The target is a phosphatidic acid phosphatase type 2/haloperoxidase domain-containing protein from Flavihumibacter.

Target sequence: MKLPRILLAFLALSFSSMRVTAQAPAIDKTTLMEFMEDRTHGHMEFYQGISNSTGAISFAVPVSLFVAAQVRHDPAMTRKALYIGESIAVSSLFTTVLKHTVNRTRPSKDYPGLIIPESSGGSPSFPSGHTSQAFSTATALFIAYPKWYVGVPAFGWASLVGYSRMYLGVHYPSDVAAGALLGAGSAWLTLKANQWINHQHFKKRSLVLN

Starting minibinder sequence: DEDLYRFVFATLFLAGFYLQNGDDDDDDKIKEILLSALEFDLDRLRSGNFDEEDKEEVEILEEMSEVAIELLKNQ

Predicted complex (target, then binder):
């Protein structure tokens, strides 16, 4: 029952995301045209740097936390590191499935000469992979360490990543919005799955002892 | 089982990273390594004799690994 419900939740999320995307194409185009008009060379380099940080930070956060936890022999920190990595993995799988299910063309291919991307990509536009990766990292990190000085920088960075994808002309605003929701939602689902599994293990041990 | 769980999630994390950040031009060797690791993990998950309390976790990990393999092959 639990496995089919996870698949059904995934399909429902995918279907809902497709409906939202289909209803707002004019807003997506108009917003990107405004970005193209406002570009400067210095700002392009900044947002390219922000966009490029996504992979590095999303890899370094769970890996460095895991390594530190092993050195310190800290089981609680180990669990937090694994949770963050799990959330990123779940987000990546959902993002990739949605990309190939929705198969949305990128802005530069839809509007050649009008939307000029800073990089070319062969993968589908919806949802934004950088945005989902950044938001899964930020949300999972904040859930693991619920402090304002973790949350504000993490979500600030993830929001800048999402913004950078629009600024660089590689994603529609709706791609970014869906990516943010998918990334944060994946971290939340991973948390609930882990709590559900741990609760069952505790119940079984209690029944045996009774 | 704890070591198996950690290896499976490490492989899934790296596979997810490749799917989102990989470059088609220089990826064939990395893709093959990831596919081999996922298939090895899946064999261990399927052939293992797990306690009832671990069955649901193992089933989830099998499903995620199978999805990751399919996504990599269709990359």
């Amino acid at each position: 029952m639990k496995l089919p419900r996870i698949l059904l939740a995934f399909l429902a999320l995918s279907f809902s995301s497709m409906r939202v995307t289909a209803q707002a194409p004019a807003i997506d185009k108009t917003t990107l045209m405004e970005f193209m008009e406002d570009r400067t060379h210095g700002h392009m380099e900044f947002y390219q740097g922000i966009s490029n940080s996504t992979g590095a930070i999303s890899f370094a956060v769970p890996v460095s936390l895991f390594v530190a936890a092993q050195v310190r022999h800290d089981p609680a920190m180990t669990r937090k590191a694994l949770y963050i990595g799990e959330s990123i993995a779940v987000s990546s799988l959902f993002t990739t499935v949605l990309k190939h299910t929705v198969n949305r063309t990128r802005p530069s291919k839809d509007y050649p000469g009008l939307i000029i991307p800073e990089s070319s990509g062969g993968s589908p536009s919806f949802p934004s992979g950088h945005t989902s990766q950044a938001f899964s990292t930020a949300t999972a990190l904040f859930i693991a360490y619920p402090k304002w000085y973790v949350g504000v920088p993490a979500f600030g960075w993830a929001s800048l990543v999402g913004y950078s994808r629009m600024y660089l002309g590689v994603h529609y605003p709706s791609d970014v919005a869906a990516g943010a929701l998918l990334g944060a939602g994946s971290a939340w689902l991973t948390l609930k799955a882990n709590q559900w599994i741990n609760h069952q293990h505790f119940k079984k041990r209690s029944l045996v002892l009774n | 089982d704890e070591d198996l769980y950690r290896f499976v999630f490490a492989t899934l994390f790296l596979a997810g990273f490749y799917l989102q950040n990989g470059d088609d031009d220089d990826d064939d060797k990395i893709k093959e390594i990831l596919l081999s690791a996922l298939e090895f993990d899946l064999d261990r998950l399927r052939s293992g004799n797990f306690d009832e309390e671990d069955k649901e976790e193992v089933e989830i990990l099998e499903e995620m690994s199978e999805v990751a393999i399919e996504l990599l092959k269709n990359q």

All structures and binding outcomes here are computed predictions, not laboratory measurements.

## Round 1: I60W

Binder residue I60, on helix 3, only grazes the target's L3 and I197. What does a much larger tryptophan do here?

Result: Predicted binding is essentially unchanged, so the starting design remains the reference, the best design so far. The variant cannot be placed confidently, leaving the ring's contacts unknown.

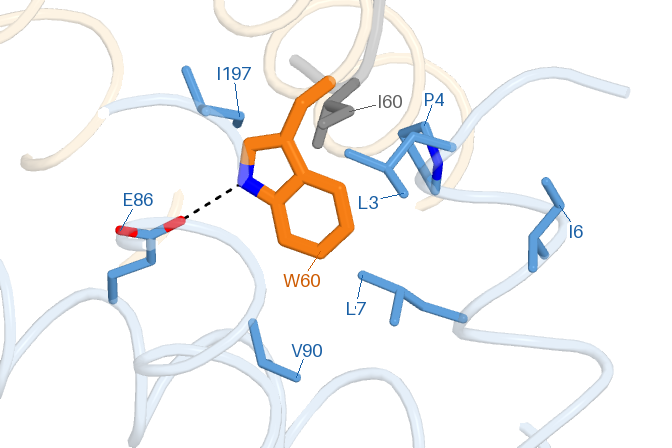
I60W, with the old side chain in gray, the new one in orange, and target residues including L3, P4 and I197 in blue. Each close-up shows one of several predicted models, with close polar atoms joined by dashes; a bond that most other predictions lack is treated as absent in the text.

## Round 2: E57R

Also on helix 3, the binder's E57 rests against target I197. What happens when its charge is reversed?

Result: Predicted binding is greatly improved, and E57R enters the reference. Arginine still touches I197, while binder E53 loses a backbone hydrogen bond to target H201. These contacts do not explain the gain.

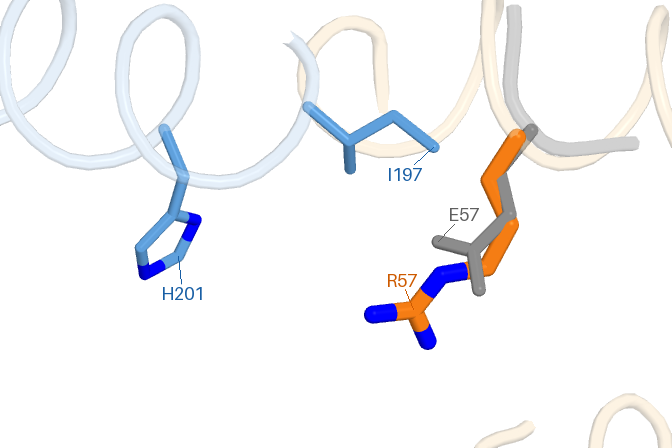
E57R beside target I197 and H201.

## Round 3: R57W

The binder's new R57 lies against a hydrophobic residue, target I197. How does an aromatic side chain compare?

Result: Tryptophan greatly reduces predicted binding, and arginine stays. No reliable pose emerges, but a broad, rigid ring may fit poorly where a flexible chain can adjust.

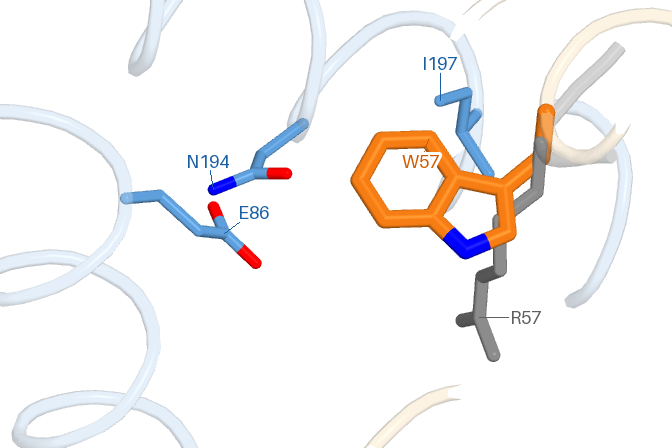
R57W with target E86, N194 and I197.

## Round 4: R57M

Methionine is long and flexible like arginine, but uncharged. Can it stand in for R57 against target I197?

Result: Predicted binding is greatly reduced, so the reference keeps R57. The complex is too uncertain to inspect. Flexibility alone seems insufficient, which suggests that arginine's charged tip or extra reach matters.

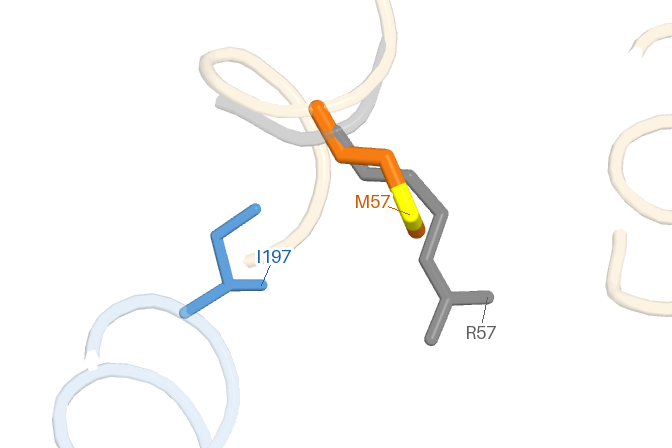
R57M next to target I197.

## Round 5: F13L

On binder helix 1, F13 nestles among target F59, P62, G85 and I88. Does leucine, smaller but still hydrophobic, suit this pocket?

Result: The change greatly reduces predicted binding and is dropped. Leucine's contacts cannot be assigned with confidence. It probably fills the pocket less completely, and it offers no aromatic partner for F59.

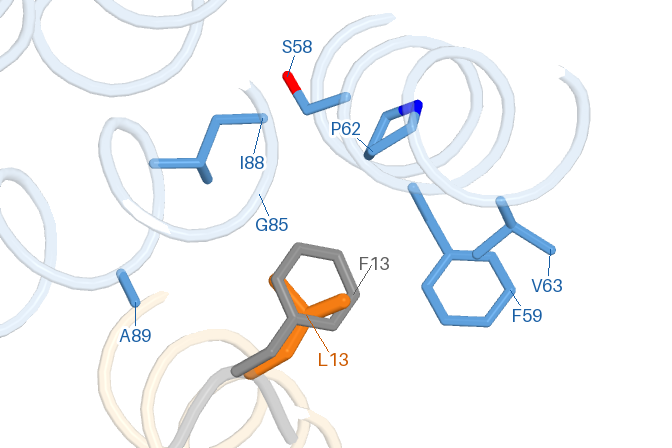
F13L among target residues including F59, P62, G85 and I88.

## Round 6: F9Y

One turn earlier, binder F9 leans on target E86. Tyrosine adds a hydroxyl to the ring. Which way does that move the prediction?

Result: Predicted binding is greatly reduced, and F9 stays in the reference. Without a dependable pose, the reason is a guess: the hydroxyl may crowd the site or be buried without a well-placed partner.

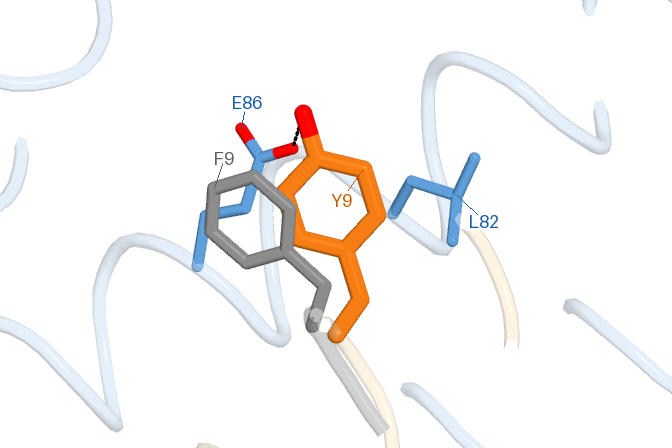
F9Y near target L82 and E86.

## Round 7: E70K

E70, on binder helix 3, makes no consistent contact with the target. Does switching its charge to positive matter?

Result: Predicted binding is about the same, and the change is not kept. Lysine finds no steady partner either. Binder I60 loses contact with target I197, apparently at little cost.

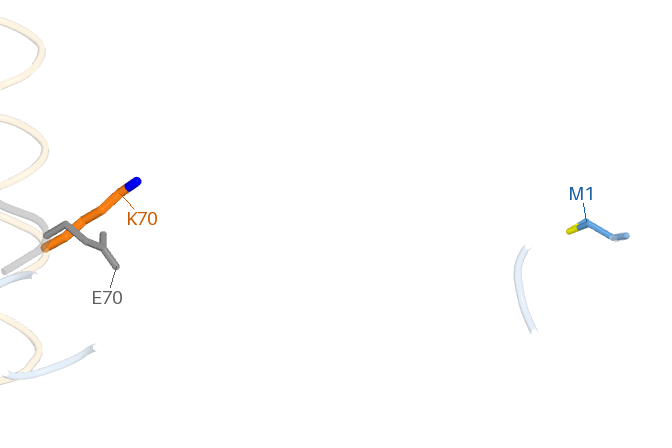
E70K with target M1.

## Round 8: N21L

Binder N21, on helix 1, hydrogen-bonds to target Q133 in the starting design but has no lasting contact in the current reference. What comes of making it hydrophobic?

Result: Leucine sharply reduces predicted binding, so N21 remains. There is no trustworthy pose, and the contacts do not account for the loss. A small polar residue may simply suit the surroundings of Q133 better.

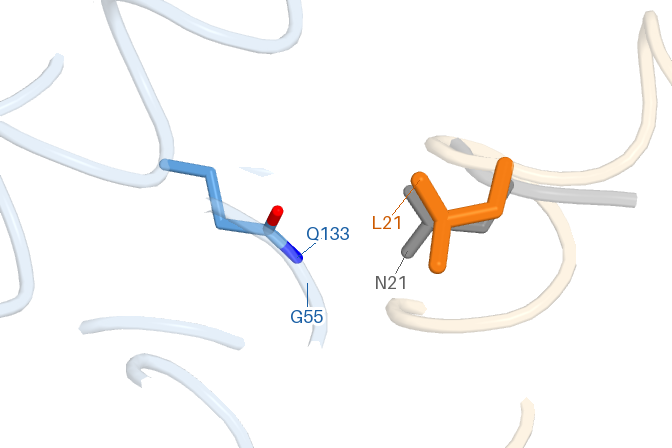
N21L near target G55 and Q133.

## Round 9: F9V

The binder's F9 still sits against target E86. What if its ring gives way to a small, branched valine?

Result: Predicted binding is improved, and F9V joins E57R in the reference. Valine touches both L82 and E86 of the target. Binder Y5 now contacts the same pair and hydrogen-bonds to E86, while binder L19 loses target T96. Together with the tyrosine result, this suggests that space is tight at position 9 and that a smaller residue lets Y5 settle in.

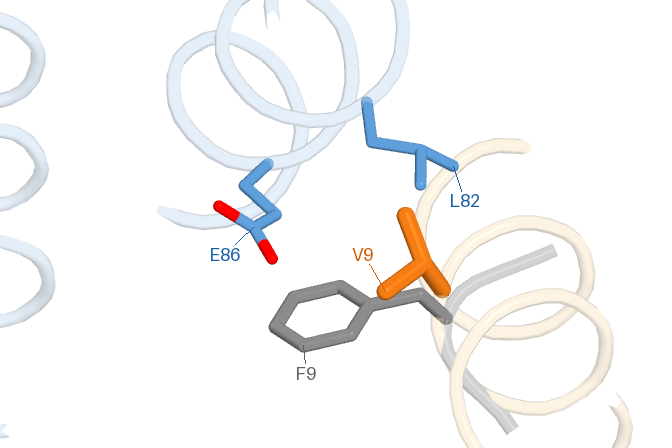
F9V beside target L82 and E86.

## Round 10: Q20Y

Q20, on binder helix 1, hydrogen-bonds to target S92 and lies against S92, T95 and G129. How does tyrosine, another hydrogen bonder, fare here?

Result: Predicted binding is greatly reduced, and glutamine is retained. The variant has no convincing placement. Its stiff ring is probably too bulky for a spot that accommodates a slender amide.

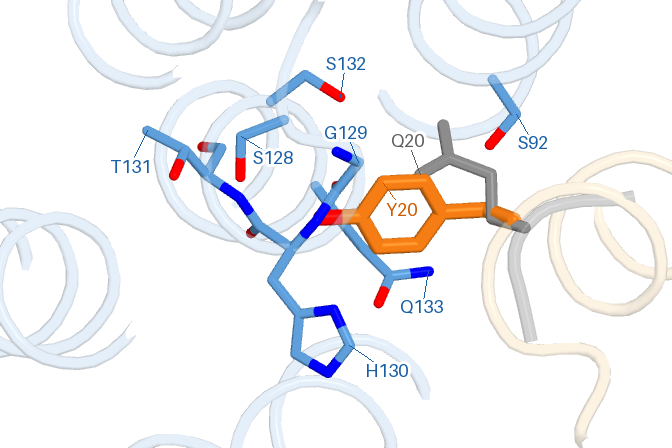
Q20Y laid onto the earlier design's pose, with target residues including S92, G129 and Q133.

## Round 11: R44A

R44 sits on binder helix 2, with no stable target contact. Does trimming it to alanine make a difference?

Result: The change leaves predicted binding essentially unchanged, and the reference stands. Alanine makes no steady contact either, as expected for a position outside the interface.

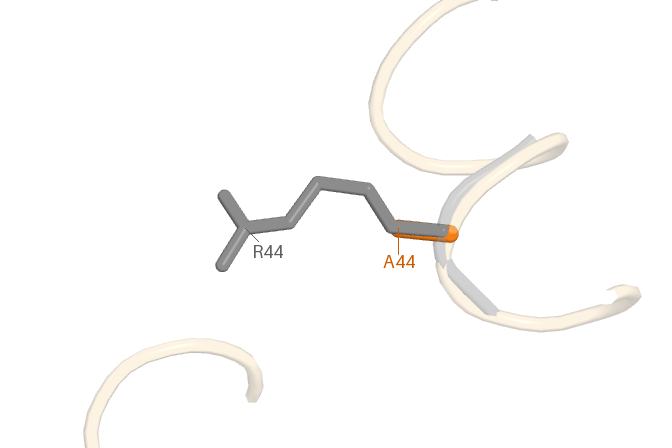
R44A, with no target residue close enough to draw.

## Round 12: V67L

V67, on binder helix 3, also lacks a regular partner on the target. Leucine is one carbon longer. What follows?

Result: Predicted binding is improved, so V67L is carried forward. Leucine reaches target L93 and V97, and binder A68 gains a contact with L93. The extra length likely closes a gap over this hydrophobic patch.

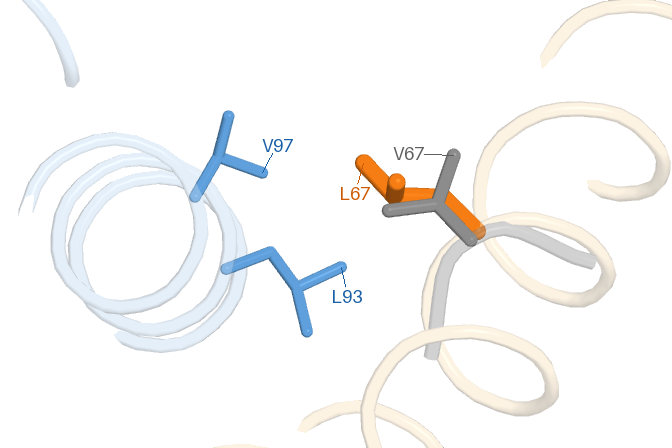
V67L with target L93 and V97.

## Round 13: R57M

With F9V and V67L in place, binder R57 touches target I197 but also lies near target R79, another positive charge. How does neutral methionine do in this setting?

Result: Predicted binding is reduced, though less severely than in round 4, and R57 stays. Methionine keeps the I197 contact, while binder F17 loses its contact with target Q133. Whatever arginine contributes appears to outweigh any repulsion from R79.

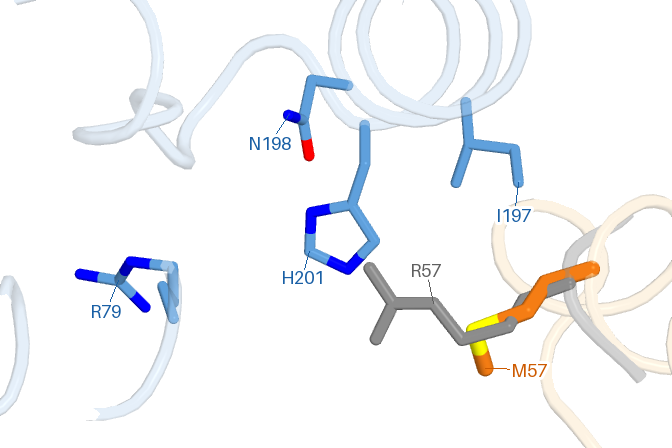
R57M amid target R79, I197, N198 and H201.

## Round 14: E70F

Binder E70 still has no persistent contact, although its neighbor L71 touches the target. What does a large hydrophobic ring bring here?

Result: Predicted binding is effectively unchanged, and E70 remains. Phenylalanine, like lysine before it, finds no lasting partner, so this position probably faces away from the target.

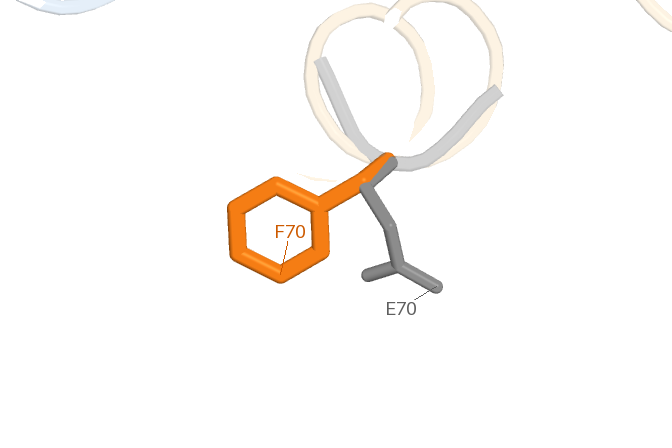
E70F, with no target residue near enough to show.

## Round 15: K31R

K31, on binder helix 2, has no steady hold on the target. Does exchanging one positive side chain for another register?

Result: With arginine, predicted binding stays about level, and the change is not adopted. No consistent contact appears, which fits helix 2 lying away from the binding surface.

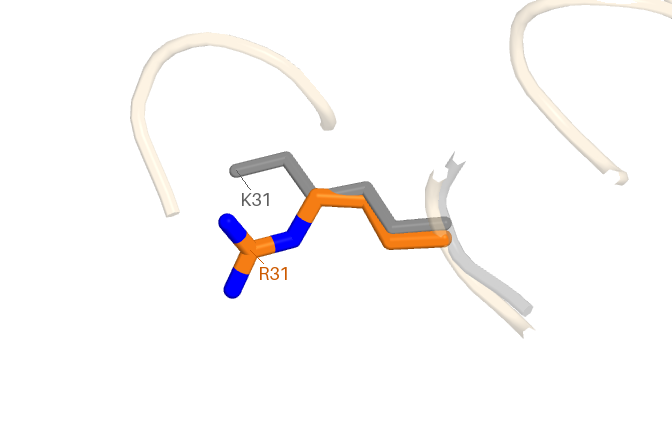
K31R, with no target residue within drawing range.

## What this target wants

The best design carries E57R, F9V and V67L. Its predicted binding is greatly improved over the start, and its interface is modelled with confidence.

Final sequence: DEDLYRFVVATLFLAGFYLQNGDDDDDDKIKEILLSALEFDLDRLRSGNFDEEDKERVEILEEMSELAIELLKNQ

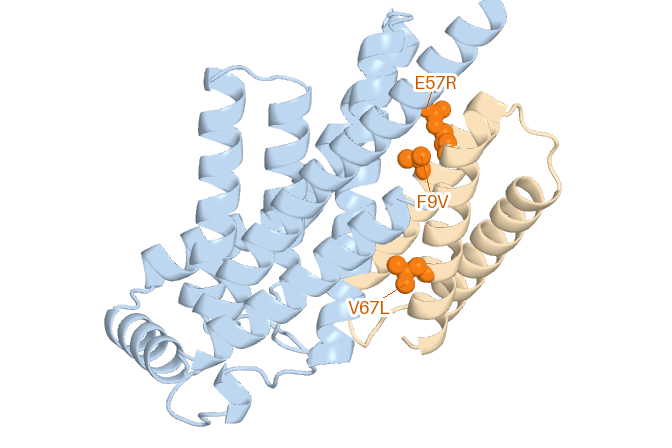
The final complex, with the target in pale blue, the binder in pale orange, and the side chains changed by F9V, E57R and V67L as orange spheres.

On binder helix 1, the predictions favor phenylalanine over leucine at 13, in the pocket formed by target F59, P62, G85 and I88, with binder F17 alongside. They prefer a compact valine at 9, where binder Y5 can also reach target L82 and E86. At 20 and 21 they favor the polar amides, glutamine and asparagine.

On helix 3, they favor a hydrophobic face of M64, L67, A68 and L71 around target L93, with enough length at 67 to reach both L93 and V97. Arginine is the best residue tried at 57, beside target I197, although its contacts do not reveal why.

The predictions argue against aromatic rings at 9, tyrosine at 20, leucine at 13 or 21, and glutamate, tryptophan or methionine at 57. They are largely indifferent to the changes tried at 31, 44, 60 and 70.